Student: Which surface does this antibody Fv cover on its target, a DNA-binding protein from an uncultured Caudovirales phage?

Target: MISLDAKRIVKRFGGRIELWRRLSANGQHISVKTIEKWMERNSIPSARLLILMDLAKKEKLPLDLDEYTIKSK

Starting design: VH: EVKLEESGGGLVQPGGSMKLSCATSGFDFDKITADWVRQSPEKGLEWVAEIDSKDWGEATYYAESVKGRFTISRDDSKRRVYLQMNTLRAEDTGIYYCTGMPDPNIDKLYWGQGTLVTVSA VL: DVVMTQTPLSLPVSLGNQASISCRSSQSLVDDDGDSYLHWYLQKPGQSPKLLIYKASNRYSGVPDRFSGSGSGTDFTLKISRVEAEDLGVYFCSQDLDFPPTFGSGTKLEIK

Folding the sequences together gives this model.
């Protein structure tokens, strides 16, 4: 099974509060609580993941999903 | 049984320093996000600082009123949380609680008994 | 910061009567899952706060069913249907939807 490591993705953006600040600055109204729930579940909904990929692209550090995949047997 | 026990409070002069400690047991420390919350008659309950769980990367966050003066930390091997308080002011006087959030759907579930910090000339 | 306004600040009540405490937030506490991240705590004299209600209406384990929370968005109410002596203390609402987490000023419930 392949899944995404939401905790590491959030860490890549500087942690949950920094990600919240960056999203707000980019016009995205995603609460700190929503980000916390991604970290707890270790998953990000696909629509939200697209928002993160767009944010990373705008910051000129594209998010490479292969680096954040979790493979389990 | 879950326990959070604060220690290290007392009387200190303005400009002084103090380190609070929170001993924890009875839960998975690696999954807990820990906070310090203080209480005074003037301001009520006031969030002070937070450190993410080990699982969440241990990032630290501070209230504007304490940023640059206070440092929260955790020692995973001892299952302790600390608050180093420097350049103390009279307005920092209050009861300091160590708190834990095990589940983001349930706010600060675990609370210690509190330790009194008095900043007075 | 999200401002939490509680009313009344002091609530004298006769034992066995109903008590009602209001909390209003300066912005919506509804997250995209439809839940309001508003919580209620009771601080009995000489004790630390203890969680009563999480996410507006969910009683935490062990909390008597005479406690109920209601409301959504910005306006919330805690009701105690038949006040008992053990219910006395200060009630706080809090929010943790956004940073920083903030608390209401408290409502002191006391016997008339």
């Amino acid at each position: 099974m392949i899944s995404l490591d939401a905790k590491r993705i959030v860490k890549r953006f500087g942690g949950r509060i920094e990600l919240w600040r960056r999203l707000s600055a980019n016009g995205q109204h995603i609460s700190v609580k929503t980000i916390e729930k991604w970290m707890e579940r270790n998953s990000i909904p696909s629509a939200r993941l697209l928002i993160l990929m767009d944010l990373a692209k705008k910051e000129k550090l594209p998010l490479d999903l292969d680096e954040y995949t979790i493979k389990s047997k | 049984e879950v326990k959070l026990e604060e220690s290290g409070g007392g009387l200190v002069q303005p400009g002084g320093s103090m380190k609070l400690s929170c001993a924890t047991s009875g839960f998975d420390f690696d999954k807990i996000t820990a906070d310090w919350v203080r209480q005074s008659p003037e301001k009520g309950l006031e969030w002070v600082a937070e450190i993410d769980s080990k699982d969440w990367g241990e990032a630290t966050y501070y209230a504007e009123s304490v940023k640059g003066r206070f440092t929260i930390s955790r020692d995973d091997s001892k299952r302790r949380v600390y608050l180093q308080m420097n350049t103390l002011r009279a307005e920092d006087t209050g009861i300091y609680y160590c708190t834990g959030m095990p589940d983001p759907n349930i706010d600060k579930l675990y609370w210690g008994q509190g330790t009194l910090v008095t900043v007075s000339a | 910061d999200v401002v939490m306004t509680q009313t009344p600040l002091s609530l004298p009540v006769s034992l066995g009567n109903q008590a009602s405490i209001s909390c209003r937030s300066s912005q919506s506490l509804v997250d995209d899952d439809g839940d309001s991240y508003l919580h209620w705590y009771l601080q009995k004299p000489g004790q630390s706060p203890k969680l009563l209600i999480y996410k507006a209406s969910n009683r935490y384990s062990g909390v008597p069913d005479r406690f109920s929370g209601s409301g959504s968005g910005t306006d919330f109410t805690l009701k105690i249907s038949r006040v008992e002596a053990e219910d006395l203390g200060v009630y706080f609402c809090s929010q943790d939807l956004d940073f920083p987490p903030t608390f209401g000023s408290g409502t002191k419930l006391e016997i008339k």

Tutor: A mostly helical face rich in lysine and arginine, including Arg16, Lys33, Lys37 and Arg48, with Ile17 and Trp20 forming a hydrophobic patch. Binder residues carry HC or LC for heavy or light chain, numbered sequentially along each; unprefixed residues are the target's. All structures and outcomes here are computed, and none is measured. Each variant is compared with the working design, the best so far.

Student: What does LC L97V do, in CDR-L3?

Tutor: It is predicted to strengthen binding and becomes the working design. Valine keeps the backbone hydrogen bonds to Val32 and Lys33 but gives up leucine's contact with Ser31. In CDR-L1, LC Asp31 loses its hydrogen bonds to Ser31 and Thr34, while LC Asp32 gains a backbone bond to Thr34. The smaller side chain may let the loops settle differently.

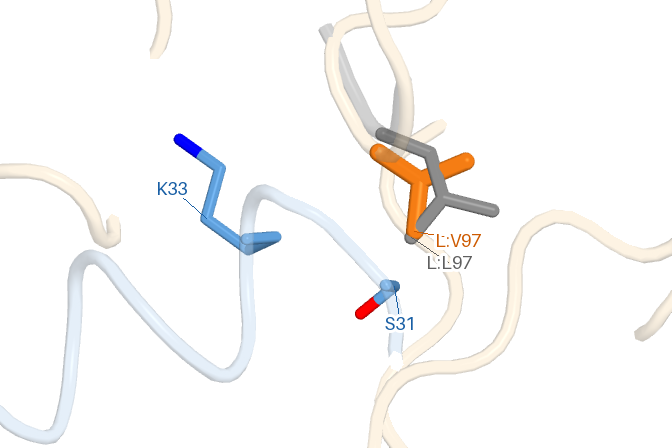
LC L97V near Ser31 and Lys33, with the old side chain gray, the new one orange and target residues blue. Dashes in these pictures mark polar contacts in a single prediction; the discussion ignores those that don't recur across predictions.

Student: And LC D98Q, next door?

Tutor: The modelled interface deteriorates. Glutamine still hydrogen-bonds to Trp20, but loses aspartate's packing against Trp20 and Ser31 and its bond to the Val32 backbone. The longer side chain probably fits less well.

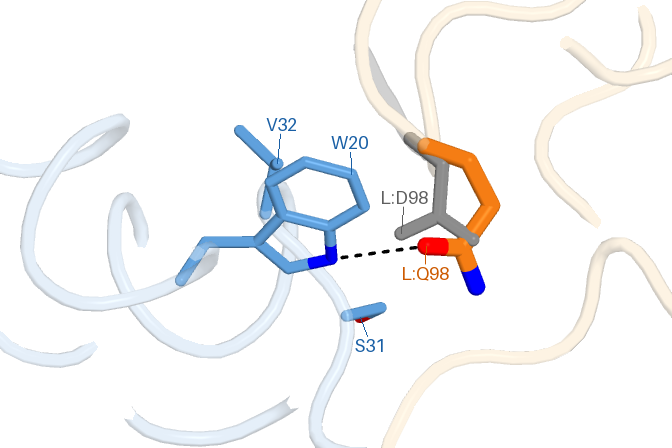
LC D98Q with Trp20, Ser31 and Val32.

Student: What about LC V97D/F99G?

Tutor: This variant is predicted to bind worse. LC Asp97 gains a hydrogen bond to Ser31 but loses the backbone bond to Lys33, and glycine leaves nothing to replace the ring lying against Ile17 and Trp20. Either edit could be responsible.

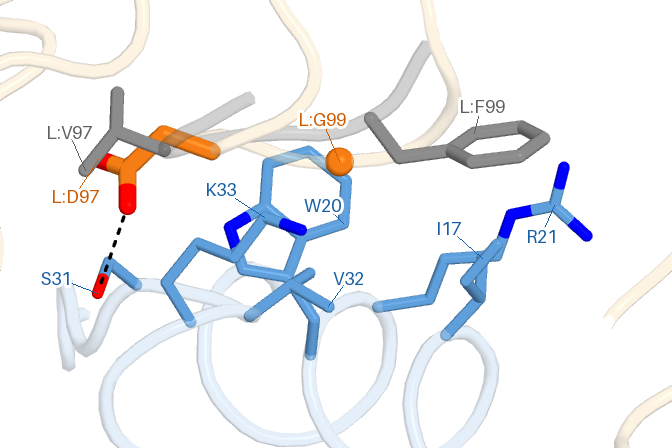
LC V97D/F99G amid Ile17, Trp20 and Ser31 to Lys33.

Student: How does HC P104Y with LC D32W fare?

Tutor: It is far less likely to bind, by the model. In CDR-H3, proline touches Lys37 and Glu40 and bonds to Lys33 through its backbone; tyrosine finds no lasting contact. In CDR-L1, tryptophan still touches Thr34 but loses the backbone bond to it and the Arg48 salt bridge. Their shares of the loss cannot be separated.

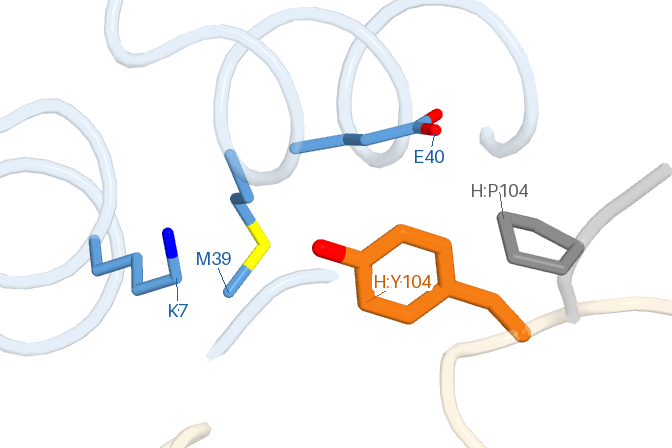
HC P104Y with Lys7, Met39 and Glu40, the old binder laid onto the new pose.

Student: And LC D32L/D33N?

Tutor: Predicted binding weakens sharply, and the model cannot place the binder reliably, so the new contacts are unknown. The original aspartates pair with Arg48, Lys37 and Arg41; removing their charge opposite such a basic surface is a plausible cause.

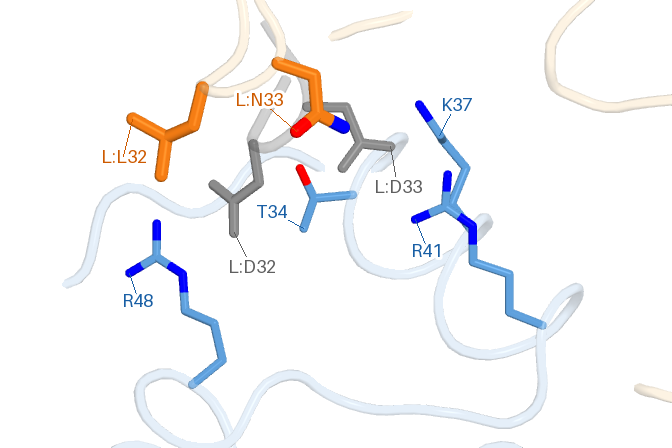
LC D32L/D33N laid onto the earlier design's pose, with Thr34, Lys37, Arg41 and Arg48.

Student: What happens with LC D32E/D96E?

Tutor: The pair is predicted to weaken binding. LC Glu32 still pairs with Arg48 but loses the backbone bond to Thr34, while LC Glu96, in CDR-L3, loses aspartate's salt bridge to Lys33. The charge is unchanged, so side-chain length seems to matter at one or both positions.

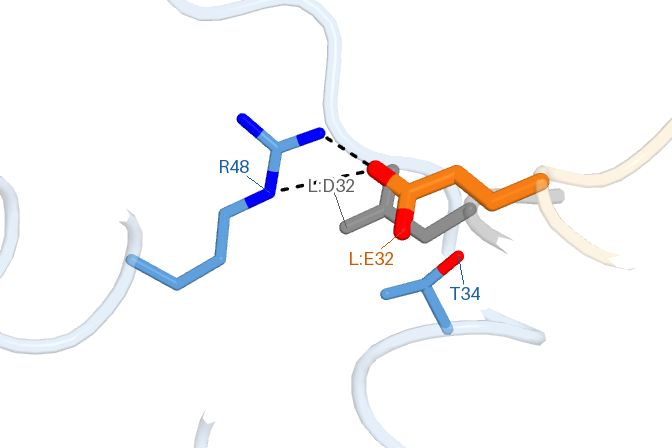
LC D32E with Thr34 and Arg48.

Student: And LC D32P?

Tutor: The modelled interface deteriorates greatly. Proline has neither a charge for Arg48 nor a backbone NH to donate, and it only grazes Ser31 and Thr34. Nearby salt bridges go too, LC Asp33 to Arg41 and LC Asp35 to Lys37, suggesting that the loop shifts.

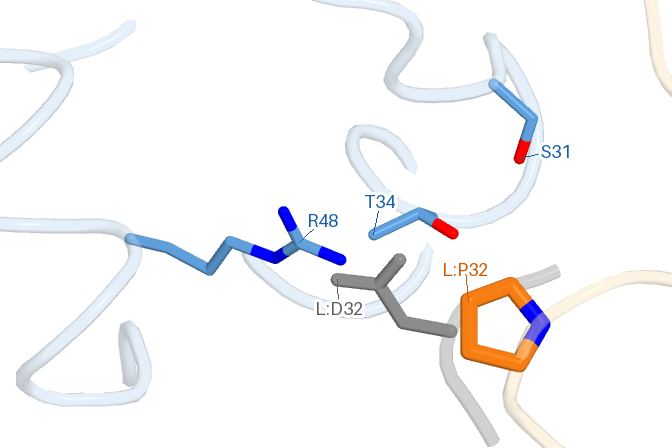
LC D32P with Ser31, Thr34 and Arg48.

Student: What of HC D52Y with LC D33G?

Tutor: That variant is predicted to bind much worse. In CDR-H2, tyrosine replaces a salt bridge to Arg16 with a hydrogen bond and packing. Glycine abandons Lys37 and Arg41. Both edits remove charge pairing, and this variant alone cannot apportion the cost.

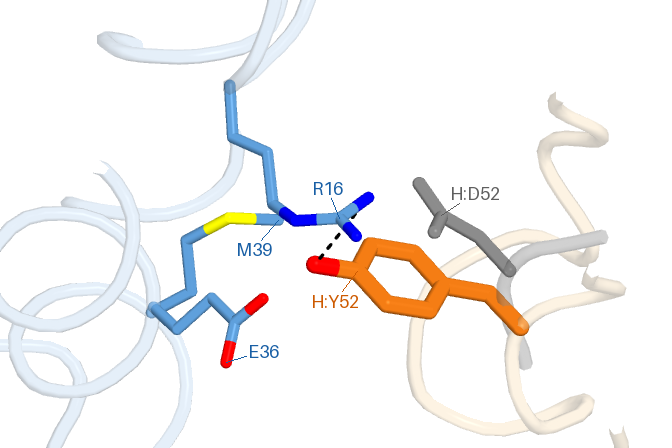
HC D52Y with Arg16, Glu36 and Met39.

Student: How about LC D32I?

Tutor: By the model, it is much less likely to bind. Isoleucine rests against Thr34 and Arg48, but the backbone bond and salt bridge are gone. Hydrophobic contact appears to be a poor substitute for polar pairing here.

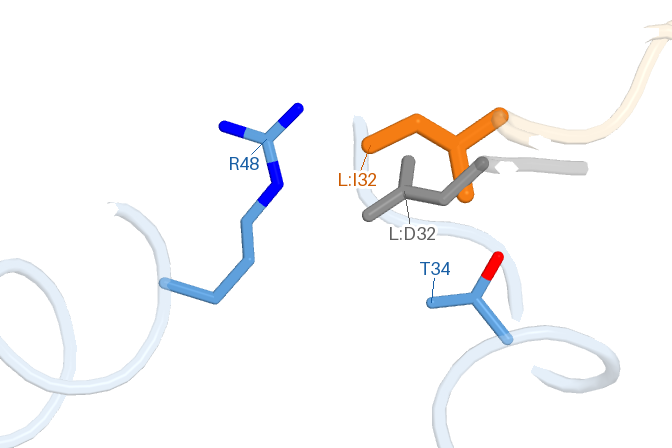
LC D32I with Thr34 and Arg48.

Student: And LC D32N?

Tutor: It is predicted to weaken binding, though less than isoleucine or proline. Asparagine hydrogen-bonds to Thr34 and the backbones of His29 and Ser31, but loses the Arg48 salt bridge. Since it is nearly aspartate's shape, the charge itself probably matters.

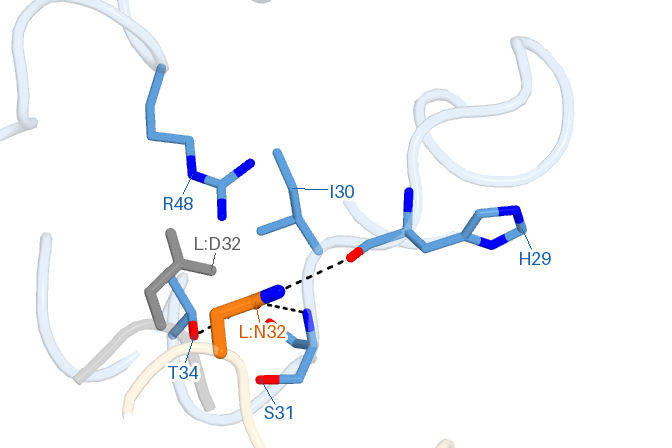
LC D32N with His29, Ser31, Thr34 and Arg48.

Student: What does LC Y37W/P101I do?

Tutor: The modelled interface improves, and both edits join the working design. At the end of CDR-L1, tryptophan lies against Lys33 as tyrosine does, but drops the hydrogen bond to Lys37. LC position 101, in CDR-L3, has no persistent target contact before or after. The contacts do not explain the gain, and neither edit can claim it alone.

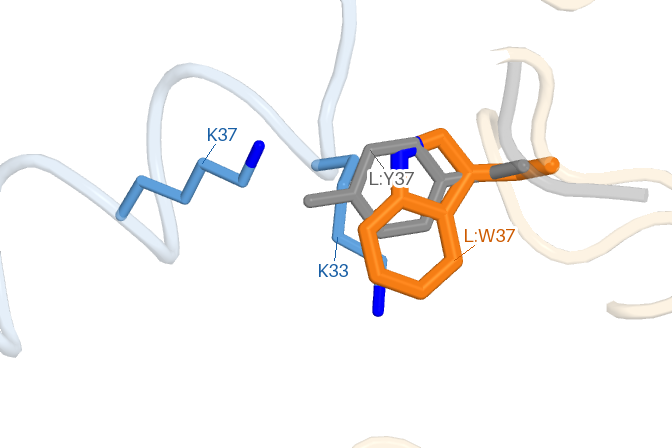
LC Y37W with Lys33 and Lys37.

Student: And HC T33I with LC F99L?

Tutor: Together they are predicted to bind worse. HC position 33, in CDR-H1, only brushes Arg16 either way. Leucine keeps phenylalanine's contact with Ile17 but not with Trp20. The cost could come from either edit.

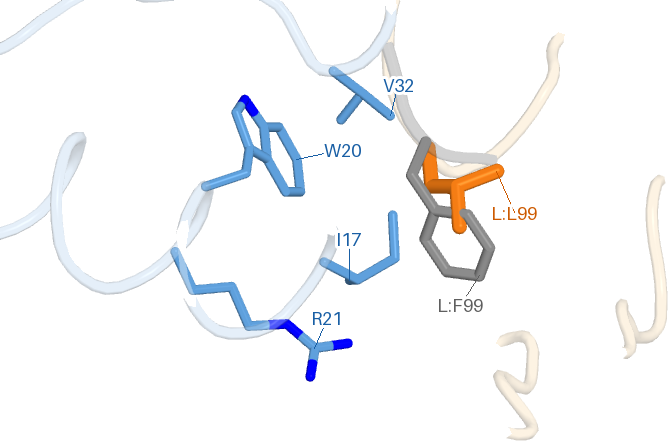
LC F99L with Ile17, Trp20, Arg21 and Val32.

Student: What about LC D33G by itself?

Tutor: It is predicted to weaken binding greatly. The salt bridges to Lys37 and Arg41 vanish with nothing in their place, and glycine may also loosen the loop. This edit could therefore account for the earlier large loss without help from HC D52Y.

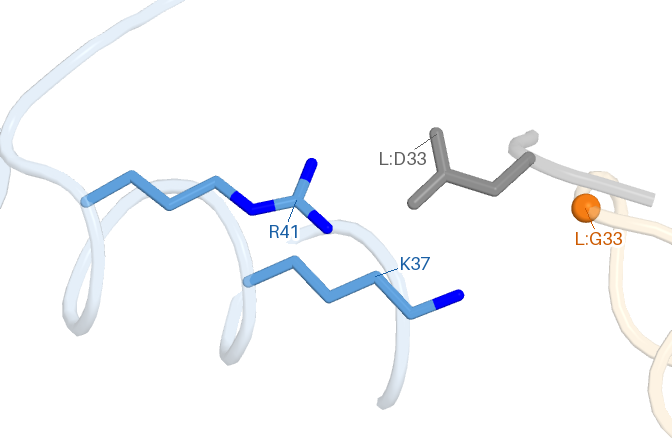
LC D33G with Lys37 and Arg41.

Student: And LC W37N?

Tutor: Predicted binding is about the same, so tryptophan stays. Asparagine hardly reaches Lys33, which gains a salt bridge to HC Asp107, while LC Lys55 comes close to the like-charged Lys37. These shifts may offset each other; a large ring seems dispensable here.

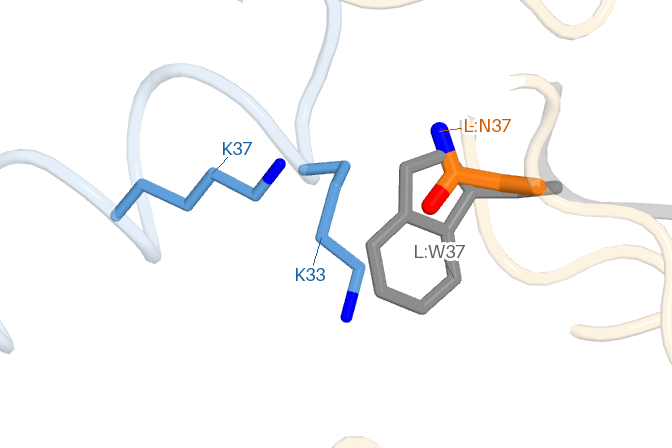
LC W37N with Lys33 and Lys37.

Student: How does LC F99H fare?

Tutor: The modelled interface is neither better nor worse, and phenylalanine remains. Histidine touches Ile17 but not Trp20, just as leucine does. Losing the Trp20 contact is therefore unlikely to be the whole explanation for the leucine variant's decline.

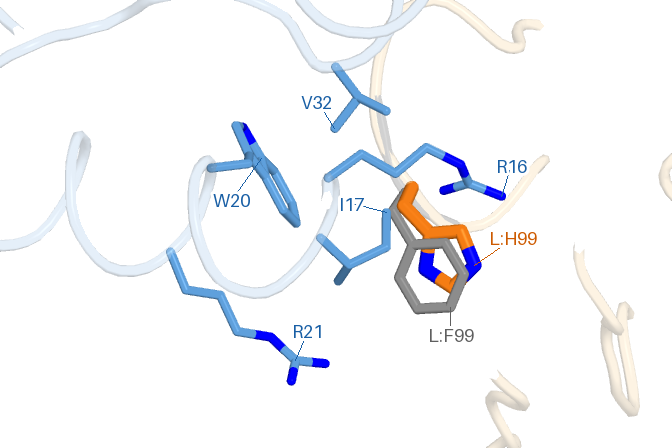
LC F99H with Arg16, Ile17, Trp20 and Val32.

Student: And HC E50D with LC V97L?

Tutor: The combination is less likely to bind, by the model. HC Asp50, in CDR-H2, keeps glutamate's salt bridge to Arg16; leucine keeps the backbone bonds and touches Ser31 again. The result fits the earlier preference for valine, though the shorter acid may contribute.

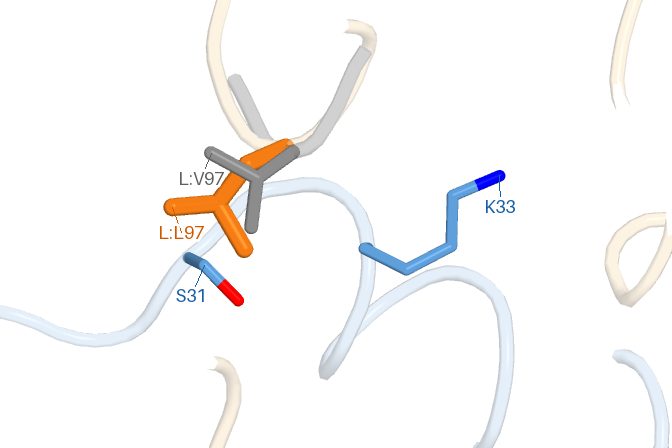
LC V97L with Ser31 and Lys33.

Student: What about HC T33Y with LC F99Y?

Tutor: The modelled interface deteriorates. HC Tyr33 makes only glancing contacts. LC Tyr99 hydrogen-bonds to Arg16 and touches Ile17 and Val32, but leaves Trp20. Its neighbours LC Val97 and LC Asp98 lose bonds to the backbones of Lys33 and Val32 respectively, so added bulk from either edit may displace CDR-L3.

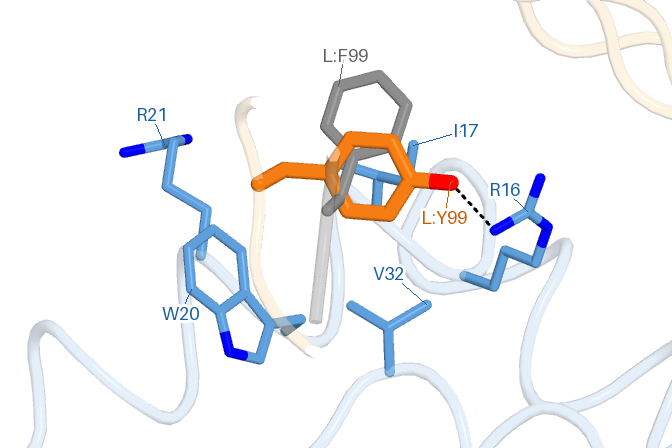
LC F99Y with Arg16, Ile17, Trp20 and Val32.

Student: And LC D98N?

Tutor: Predicted binding barely changes, so aspartate stays. Asparagine loses the hydrogen bond to Trp20 but keeps the packing against Trp20 and Ser31 and the bond to the Val32 backbone. Glutamine does the reverse and fares worse, suggesting that fit matters more than charge here.

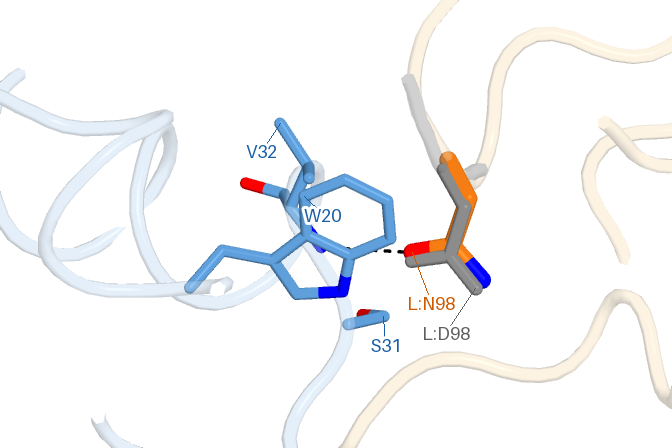
LC D98N with Trp20, Ser31 and Val32.

Student: Which design is best overall?

Tutor: The one carrying LC L97V/Y37W/P101I. It is predicted to bind far better than the starting design, and the model is confident in its interface.

Final design: VH: EVKLEESGGGLVQPGGSMKLSCATSGFDFDKITADWVRQSPEKGLEWVAEIDSKDWGEATYYAESVKGRFTISRDDSKRRVYLQMNTLRAEDTGIYYCTGMPDPNIDKLYWGQGTLVTVSA VL: DVVMTQTPLSLPVSLGNQASISCRSSQSLVDDDGDSWLHWYLQKPGQSPKLLIYKASNRYSGVPDRFSGSGSGTDFTLKISRVEAEDLGVYFCSQDVDFPITFGSGTKLEIK

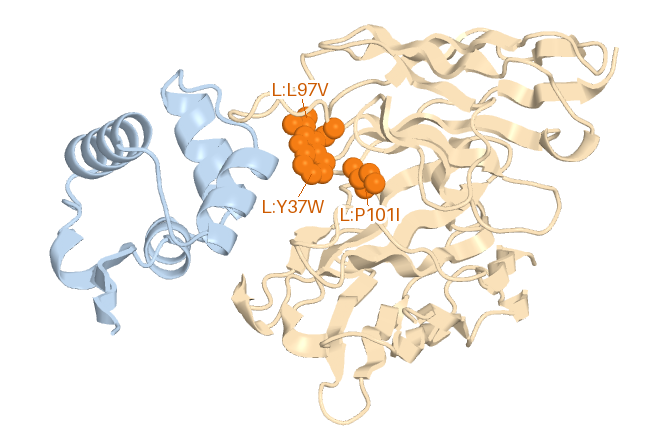
The final complex, target pale blue and binder pale orange, with side chains that differ from the start as orange spheres.

Student: So what does this target want from a binder?

Tutor: The predictions chiefly favor an acidic CDR-L1: LC Asp32 for Thr34 and Arg48, and LC Asp33 for Lys37 and Arg41. In CDR-L3 they favor valine over leucine at LC 97, whose backbone pairs with Val32 and Lys33, a short polar residue at LC 98, and phenylalanine or histidine at LC 99 against Ile17. LC 37 accepts tryptophan or asparagine alike.

The design also keeps LC Asp31 and LC Asp35 on Lys37, LC Asp96 on Lys33, HC Glu50 and HC Asp52 on Arg16, and HC Trp56 and HC Pro104 against Glu40, though no variant tests these individually.

The predictions argue against removing the charge at LC 32 or LC 33, especially with a hydrophobic residue or proline at the former or glycine at the latter, and against lengthening LC 98 to glutamine.